The target is a phosphatidylinositol kinase from an Acidimicrobiia bacterium, possibly a single domain of it.

Target sequence: MVTTSDRDLSDGRVELTEIIGEFVSASNLTVLAIDAAGAKWVYKAERAMTELWDFDARTLPRREVAAFVLSEALGLDLIPLTALATGPLGPGSAQRFVEVDEAFDPRPLFVPEVSDALWPLAVLDILSNNADRKLGHLLSEREKLWAIDNGLTFHPEPKLRTVLWGLAGRRVPDQLLKAVASVEAQLGSGLDQELLRLIDKTSVAALRNRAQNLLTTGVHPLPPIDRPAMPWPVW

Starting nanobody, numbered sequentially along the chain: QVQLQESGGGLVQPGGSLRLSCAASGSIFPFPIMGWYRQAPGKQRELVAAILVVGVSSYADSVKGRFTISRDNAKNTVYLQMNSLKPEDTAVYYCTADDFREVKDYWGQGTQVTVSS

Predicted complex (target, then binder):
Amino acid sequence: MVTTSDRDLSDGRVELTEIIGEFVSASNLTVLAIDAAGAKWVYKAERAMTELWDFDARTLPRREVAAFVLSEALGLDLIPLTALATGPLGPGSAQRFVEVDEAFDPRPLFVPEVSDALWPLAVLDILSNNADRKLGHLLSEREKLWAIDNGLTFHPEPKLRTVLWGLAGRRVPDQLLKAVASVEAQLGSGLDQELLRLIDKTSVAALRNRAQNLLTTGVHPLPPIDRPAMPWPVW
Amino acid sequence: QVQLQESGGGLVQPGGSLRLSCAASGSIFPFPIMGWYRQAPGKQRELVAAILVVGVSSYADSVKGRFTISRDNAKNTVYLQMNSLKPEDTAVYYCTADDFREVKDYWGQGTQVTVSS
């Protein structure tokens, strides 16, 4: 894939020089920052993350980057460019600022007649074990769909919480299963090393197990009955 | 055209139970999300429970273990079973339905729940 390699990212990191705003509705401190070239980035600093009972808060920015790496490895182009960052608030992550289409509402994408378009997102969330896939995490930029807020990911224990349960029990499209097979193989031959810079070895092993399980079943998992299956709130 | 009608509210002693119902009319499709909000005097409206058309549900921490949301898609009706009621549960309870096709949120008129000795 070429997206990360297309960028002049020093040492695979973004250097942020100035904070120019803050996202006031975010549950963790999330700021708009710029780099030396004036490009805008969404900056999440490790020191500014709120501790969660089931995630080490300091790892949340690295999990954002790991989700981007997985999206690229699957060939999905679903997550805006996301990299490790340094800046005024210390180490964290930077994600390219998306110019949101203000009139966009993601809800019509979830009706049965059109929800098959969300299969790439569903596969990303299954493999990443996304614990917080909300309706508001889908953005449109000049009609390009982007998925954001991918920090609650790669827990080694099952944590999938999503609004996409309408796909449960349905067969994953063959082209996506081929992408999953490619990622499963790469987790034995280089992708695992790239991800180990970001998440721990038990998380990478669990990712590989989830890929193998999805290839074996070929279907979207059913919602669990013994743990939470829906994000709170749904937006 | 779409209308939501709540029922089942009332006065109950602490520790008691109530079951709220909300019937939707004017739509031939089950709503993707139905839920219950409540509003106590002087407070903001808060989400209590939500349920997807496929039956997956979630709850506010303050009601987990005490409240159960369910739905009957054939009757286009959502329910809230409220057990172990506390004075803090006193509020007007509103039924909601989210229509993803029309991109609209529908609200009922509300039903009063009062928990008092």

All structures and binding effects here are computed predictions, not measurements.

## Variant 1: positions 33 and 56

The reference, meaning the best design so far, is at first the starting nanobody. Its Ile33, in CDR1, rests against the target's Val234, and its Val56, in CDR2, nestles among the target's Trp165, Pro223, Ala229 and Met230. What do Ile33 to His and Val56 to Met together do to predicted binding?

They impair it greatly, and the variant cannot be placed on the target with confidence. Histidine brings a polar ring to a hydrophobic contact, and methionine may be too long for the space valine fills. Either change could be responsible.

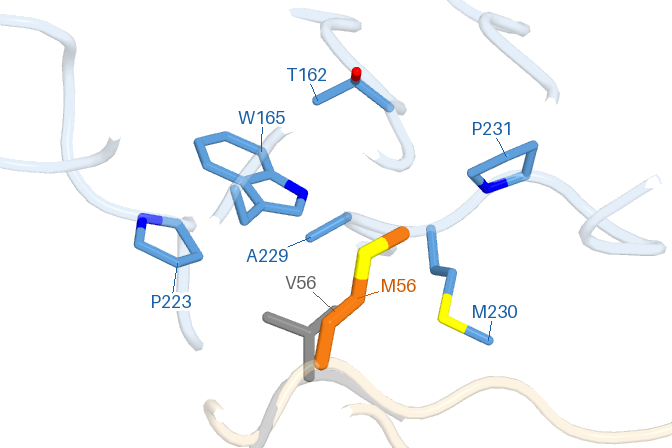
Val56 to Met, overlaid on the reference pose, with the old side chain in gray, the new one in orange and target residues including Trp165, Pro223, Ala229 and Met230 in blue. In every panel, a dashed line is a polar contact in that particular model; the discussion ignores those that don't recur across predictions.

## Variant 2: position 103

The binder's Val103, in CDR3, lies against the target's Asp105 and Pro108. With Val103 to Pro, is predicted binding increased, decreased or unchanged?

It is decreased. Proline only grazes the target's Asp105 and Arg107, and the contact with Pro108 is gone. The binder's own Asp105 also loses a salt bridge to the target's Arg107. Proline restricts the backbone and has no amide hydrogen, so it may reshape the loop as well as remove useful packing.

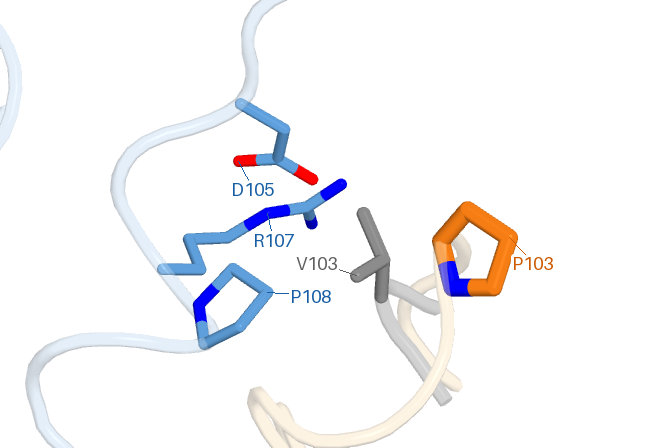
Val103 to Pro, with the target's Asp105, Arg107 and Pro108.

## Variant 3: position 57

The binder's Ser57, in CDR2, makes only slight contact with the target's Met230. Is predicted binding impaired by Ser57 to Ala?

No, it is about the same, and the reference keeps its serine. Alanine brushes Met230 just as lightly. The serine hydroxyl appears to contribute little, so another small side chain can stand in for it.

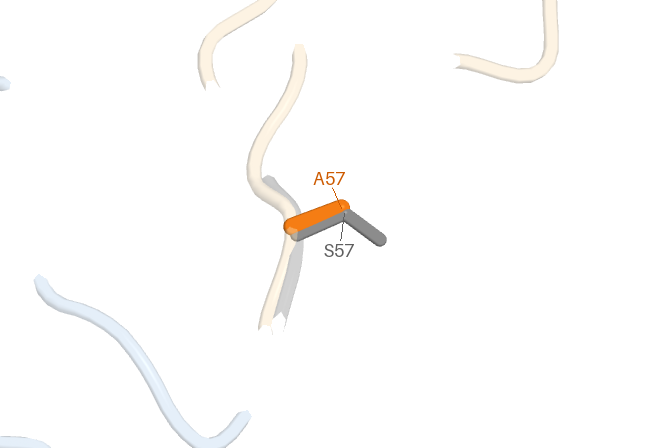
Ser57 to Ala, with no target residue near enough to be drawn.

## Variant 4: position 101

The binder's Arg101, in CDR3, leans on the target's Val111 and forms a salt bridge with its Glu113. What is the expected net effect on binding of Arg101 to Gln?

A large loss is predicted, and no reliable bound arrangement emerges. Arginine offers both a long aliphatic stem for Val111 and a positive tip for Glu113. Glutamine is shorter and neutral, so it probably gives up the charge pairing and some of the packing.

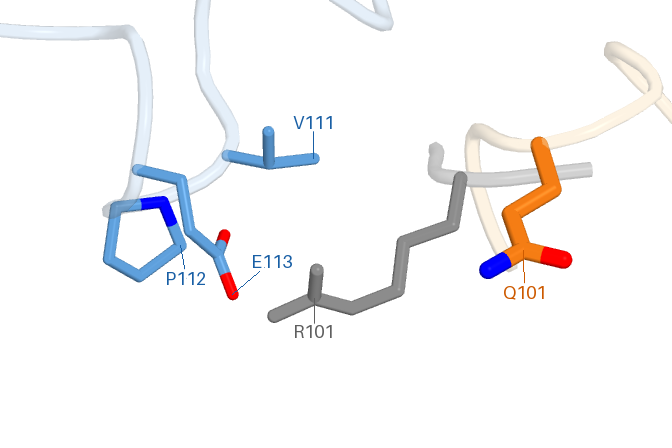
Arg101 to Gln, overlaid on the reference pose, with the target's Val111, Pro112 and Glu113.

## Variant 5: positions 52 and 59

In the binder's CDR2, Leu52 sits against the target's Met230, while Tyr59 just reaches the target's Trp232. How do Leu52 to Tyr and Tyr59 to Ile affect predicted binding?

They impair it severely, leaving the docking uncertain. A rigid tyrosine ring may not fit where leucine does, and a beta-branched isoleucine at 59 could disturb the nanobody's local structure. This variant cannot separate the two effects.

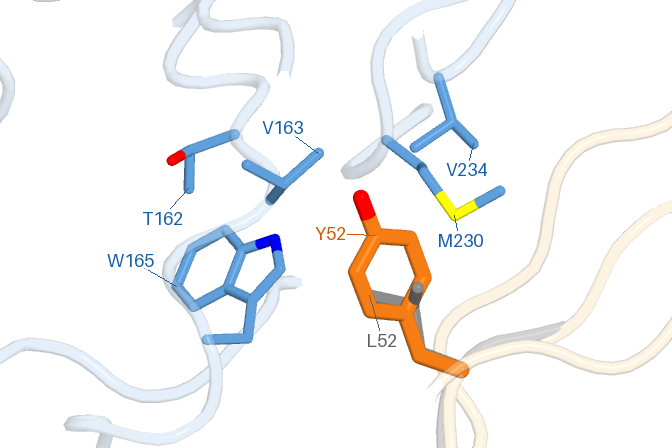
Leu52 to Tyr, overlaid on the reference pose, with target residues including Val163, Trp165 and Met230.

## Variant 6: position 58

The binder's Ser58, in CDR2, touches the target's Met230 and Trp232. Does Ser58 to Gln raise predicted binding, lower it or leave it unchanged?

It lowers it sharply, and the model no longer settles on a convincing complex. Serine is already close to this stretch of target loop, so glutamine may be too long to fit its amide into the available space.

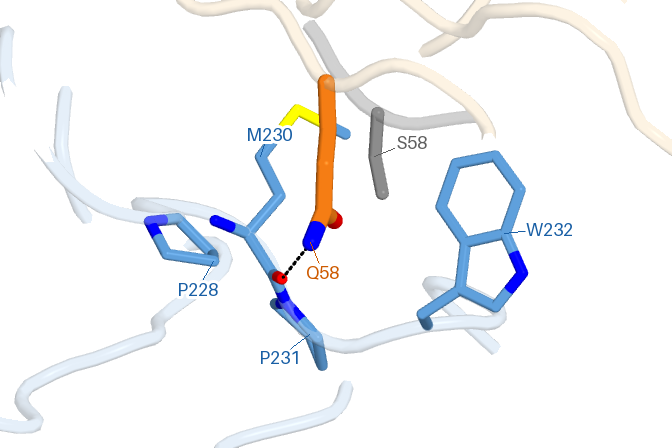
Ser58 to Gln, with the target's Pro228, Met230, Pro231 and Trp232.

## Variant 7: position 31

The binder's Phe31, in CDR1, has no consistent contact with the target. Does Phe31 to Leu weaken predicted binding?

Yes, it does. Leucine makes no consistent contact either, but the salt bridge between the binder's Asp105 and the target's Arg107 disappears. The effect seems indirect: the phenylalanine ring may help support the neighboring binder loops.

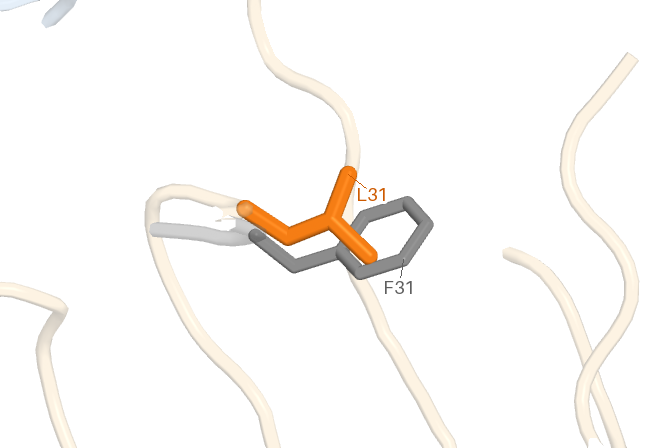
Phe31 to Leu, with no target residue within drawing range.

## Variant 8: positions 51 and 57

The binder's Ile51 and Ser57, both in CDR2, each skim the target's Met230. What is the net effect on predicted binding of Ile51 to Met together with Ser57 to Met?

A net loss is predicted, and the binder's placement becomes unreliable. Position 51 usually points into a nanobody's core, so changing it could shift CDR2, while methionine adds considerable bulk at 57. Neither change can be singled out.

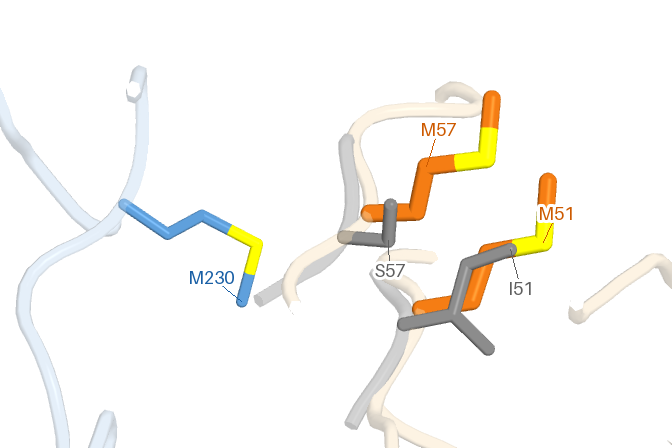
Ser57 to Met and Ile51 to Met, with the target's Met230.

## Variant 9: positions 54 and 58

In CDR2, the binder's Val54 lies against the target's Trp165, and Ser58 meets the target's Met230 and Trp232. What do Val54 to Thr and Ser58 to Asn do to predicted binding?

They improve it, and this variant becomes the reference. Threonine, similar in shape to valine, keeps the contact with Trp165. Asparagine keeps both of serine's contacts and adds a hydrogen bond to the backbone of Met230.

That bond is a plausible source of the gain, although the two changes are not tested separately. Asparagine is one methylene shorter than the glutamine of variant 6, which suggests that an amide suits this spot only at the appropriate reach.

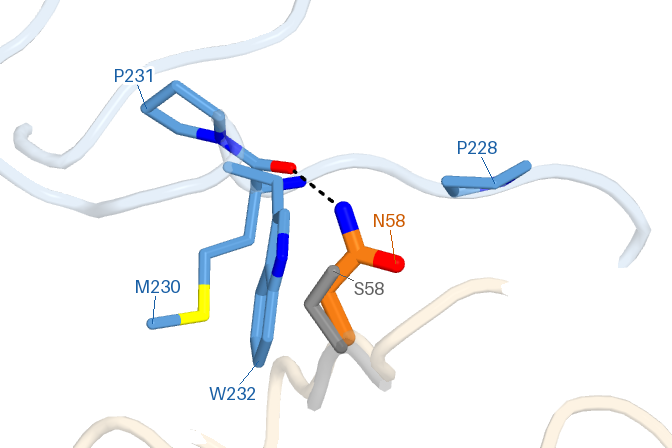
Ser58 to Asn, with the target's Pro228, Met230, Pro231 and Trp232.

## Variant 10: position 57

The reference, now carrying Thr54 and Asn58, still has Ser57 at the fringe of the target's Met230. With Ser57 to Leu, is predicted binding increased, decreased or unchanged?

It is decreased. Despite its size, leucine has no more than a glancing contact with Met230, and the contacts alone do not explain the loss. With alanine tolerated and the methionine-containing variant worse, the position appears to prefer a small residue.

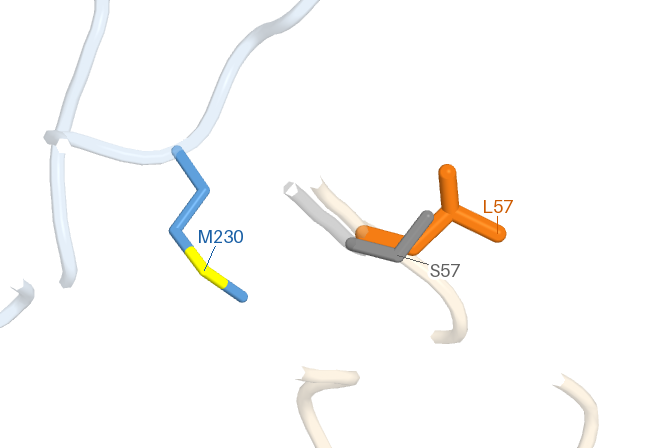
Ser57 to Leu, with the target's Met230.

## Variant 11: position 52

In the current reference, the binder's Leu52 touches the target's Val163 as well as Met230. Is predicted binding impaired by Leu52 to Met?

Not at all: it is enhanced, and Met52 joins the reference. Methionine retains both contacts and also reaches the target's Trp165, while the binder's Ala50 now settles against Met230. A flexible, unbranched side chain probably adapts to this hydrophobic patch better than leucine, or the bulky tyrosine tried in variant 5.

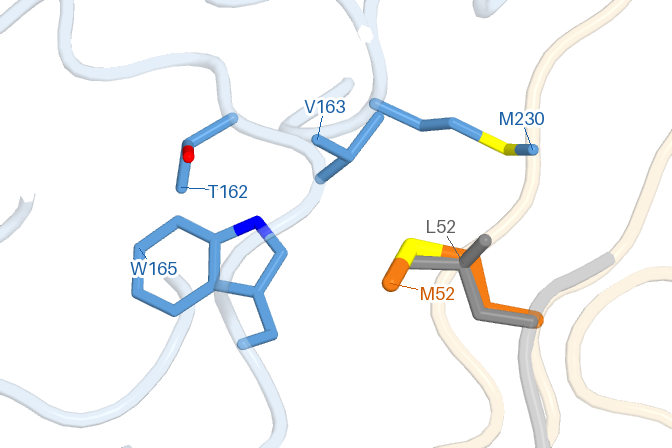
Leu52 to Met, with the target's Thr162, Val163, Trp165 and Met230.

## Variant 12: position 104

The binder's Lys104, in CDR3, has only a marginal contact with the target's Arg107. What net effect on binding is expected from Lys104 to Asp?

A large loss is predicted, with no dependable model of the bound state. An acid near an arginine might look attractive, and the original contact does not account for this result. One possibility is that the charge reversal unsettles a loop that already holds several acidic residues.

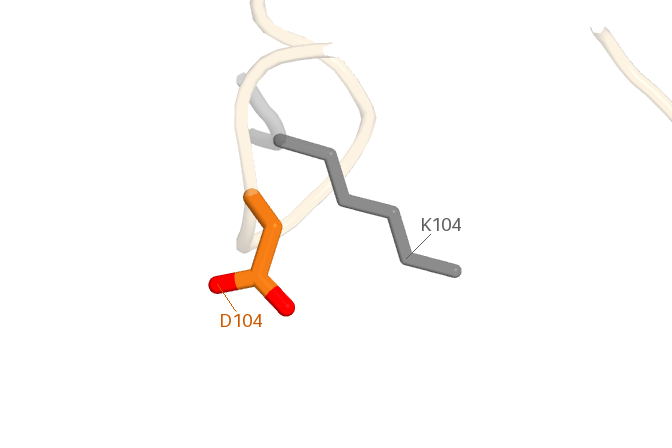
Lys104 to Asp, with no target residue close enough to appear.

## Variant 13: position 100

The binder's Phe100, in CDR3, fits among the target's Arg107, Phe110 and Leu135. How does Phe100 to Gln affect predicted binding?

It impairs it greatly, and the binder's position on the target becomes uncertain. Phe110, Leu135 and the stem of Arg107 offer a largely nonpolar setting for an aromatic ring. Glutamine probably fills it poorly and brings polar groups that are costly to bury.

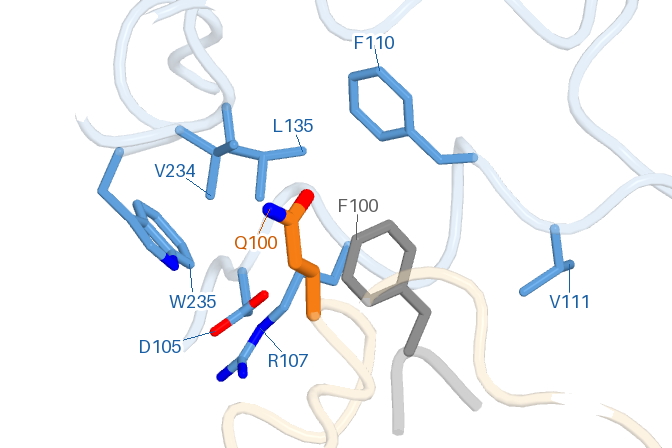
Phe100 to Gln, overlaid on the reference pose, with target residues including Arg107, Phe110 and Leu135.

## Variant 14: position 100

The reference still has Phe100 against the target's Arg107, Phe110 and Leu135. Does Phe100 to Tyr raise predicted binding, lower it or leave it unchanged?

It lowers it steeply, again without a trustworthy docked structure. Tyrosine differs only by a hydroxyl, which may lack room or a hydrogen-bonding partner here. Taken with the glutamine result, this suggests that the site needs a side chain that is both nonpolar and closely fitted.

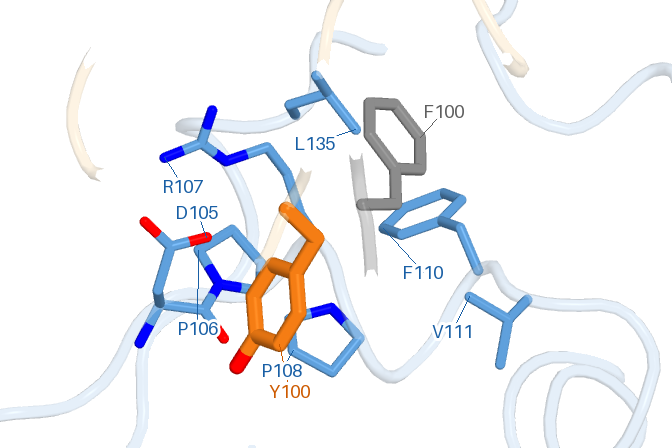
Phe100 to Tyr, overlaid on the reference pose, with target residues including Arg107, Phe110 and Leu135.

## Variant 15: position 32

The binder's Pro32, in CDR1, makes no lasting contact with the target. Does predicted binding suffer from Pro32 to Asp?

No, it improves, and Asp32 is carried into the reference. Aspartate makes a faint contact with the target's Val111, while the binder's Met52 loses its contact with Trp165. These shifts do not explain the gain. Replacing proline may let CDR1 adopt a more favorable shape.

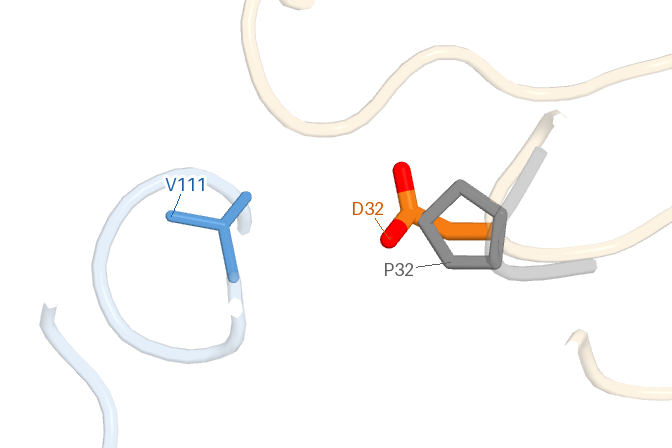
Pro32 to Asp, with the target's Val111.

## Variant 16: positions 56 and 104

The binder's Val56 sits among the target's Trp165, Pro223, Ala229 and Met230, and Lys104 just brushes the target's Arg107. What is the net effect on predicted binding of Val56 to Leu with Lys104 to Asp?

A net loss is predicted, so neither change is kept. Leucine holds on to Trp165, Pro223 and Ala229, but both it and the binder's Ala50 lose contact with Met230. Asp104 only grazes Arg107 and forms no salt bridge.

The larger leucine may ease CDR2 away from Met230. However, Lys104 to Asp was unfavorable alone in an earlier reference, so the loss cannot be assigned to position 56.

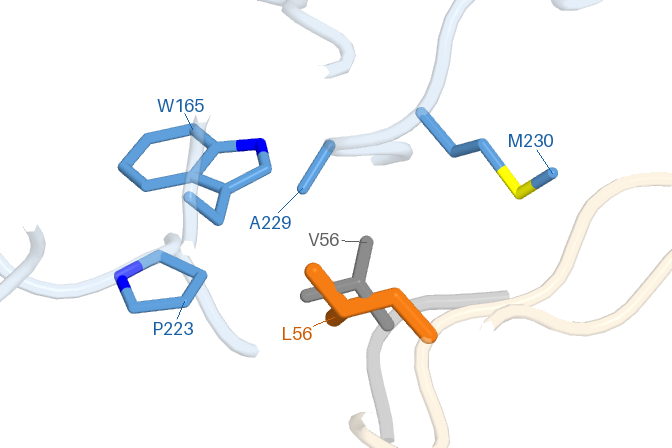
Val56 to Leu, with the target's Trp165, Pro223, Ala229 and Met230.

## The resulting design and what the target wants

The best design overall is variant 15, which carries Pro32 to Asp, Leu52 to Met, Val54 to Thr and Ser58 to Asn. It is predicted to bind far better than the starting nanobody, and its interface is modelled with confidence.

Final sequence: QVQLQESGGGLVQPGGSLRLSCAASGSIFPFDIMGWYRQAPGKQRELVAAIMVTGVSNYADSVKGRFTISRDNAKNTVYLQMNSLKPEDTAVYYCTADDFREVKDYWGQGTQVTVSS

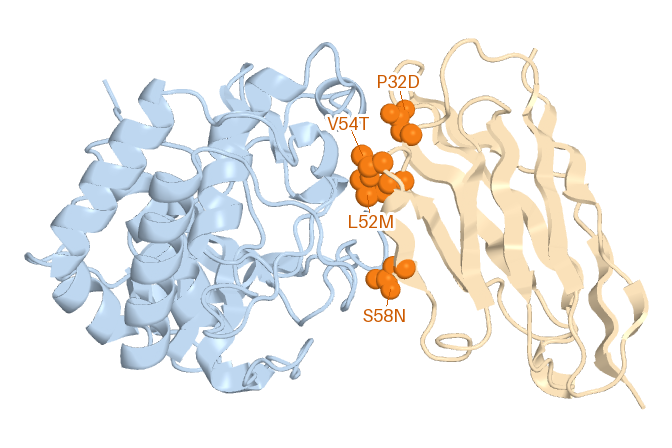
The whole final complex, with the target in pale blue, the binder in pale orange and the side chains that differ from the start as orange spheres.

The predictions favor a close, mostly hydrophobic fit around the target's Met230. The binder's Ala50, Met52, Val56 and Asn58 all meet this residue, with Met52 extending to Val163, and Thr54 and Val56 lying against Trp165. Position 52 does best with a flexible nonpolar chain, and 58 appears to suit a short amide that can hydrogen-bond to the target backbone. Nearby, the binder's Ile33 and framework Leu47 supply aliphatic contacts to the target's Val234 and Trp232.

In CDR3, the predictions favor phenylalanine at 100 for the site formed by the target's Arg107, Phe110 and Leu135, and valine at 103 against its Pro108. Complementary charges complete this patch: the binder's Asp98 pairs with Arg107, and its Arg101 with Glu113. At the margins, the models prefer Phe31, Asp32 and Lys104, although direct contacts explain little of those preferences.

The changes to avoid, on these predictions, are polar groups at 100, even a single hydroxyl, loss of the charge at 101, proline at 103, aspartate at 104, and extra bulk at 57 or glutamine's length at 58. Larger residues at 56 and an aromatic ring at 52 also look unpromising, though they were tried only alongside other changes.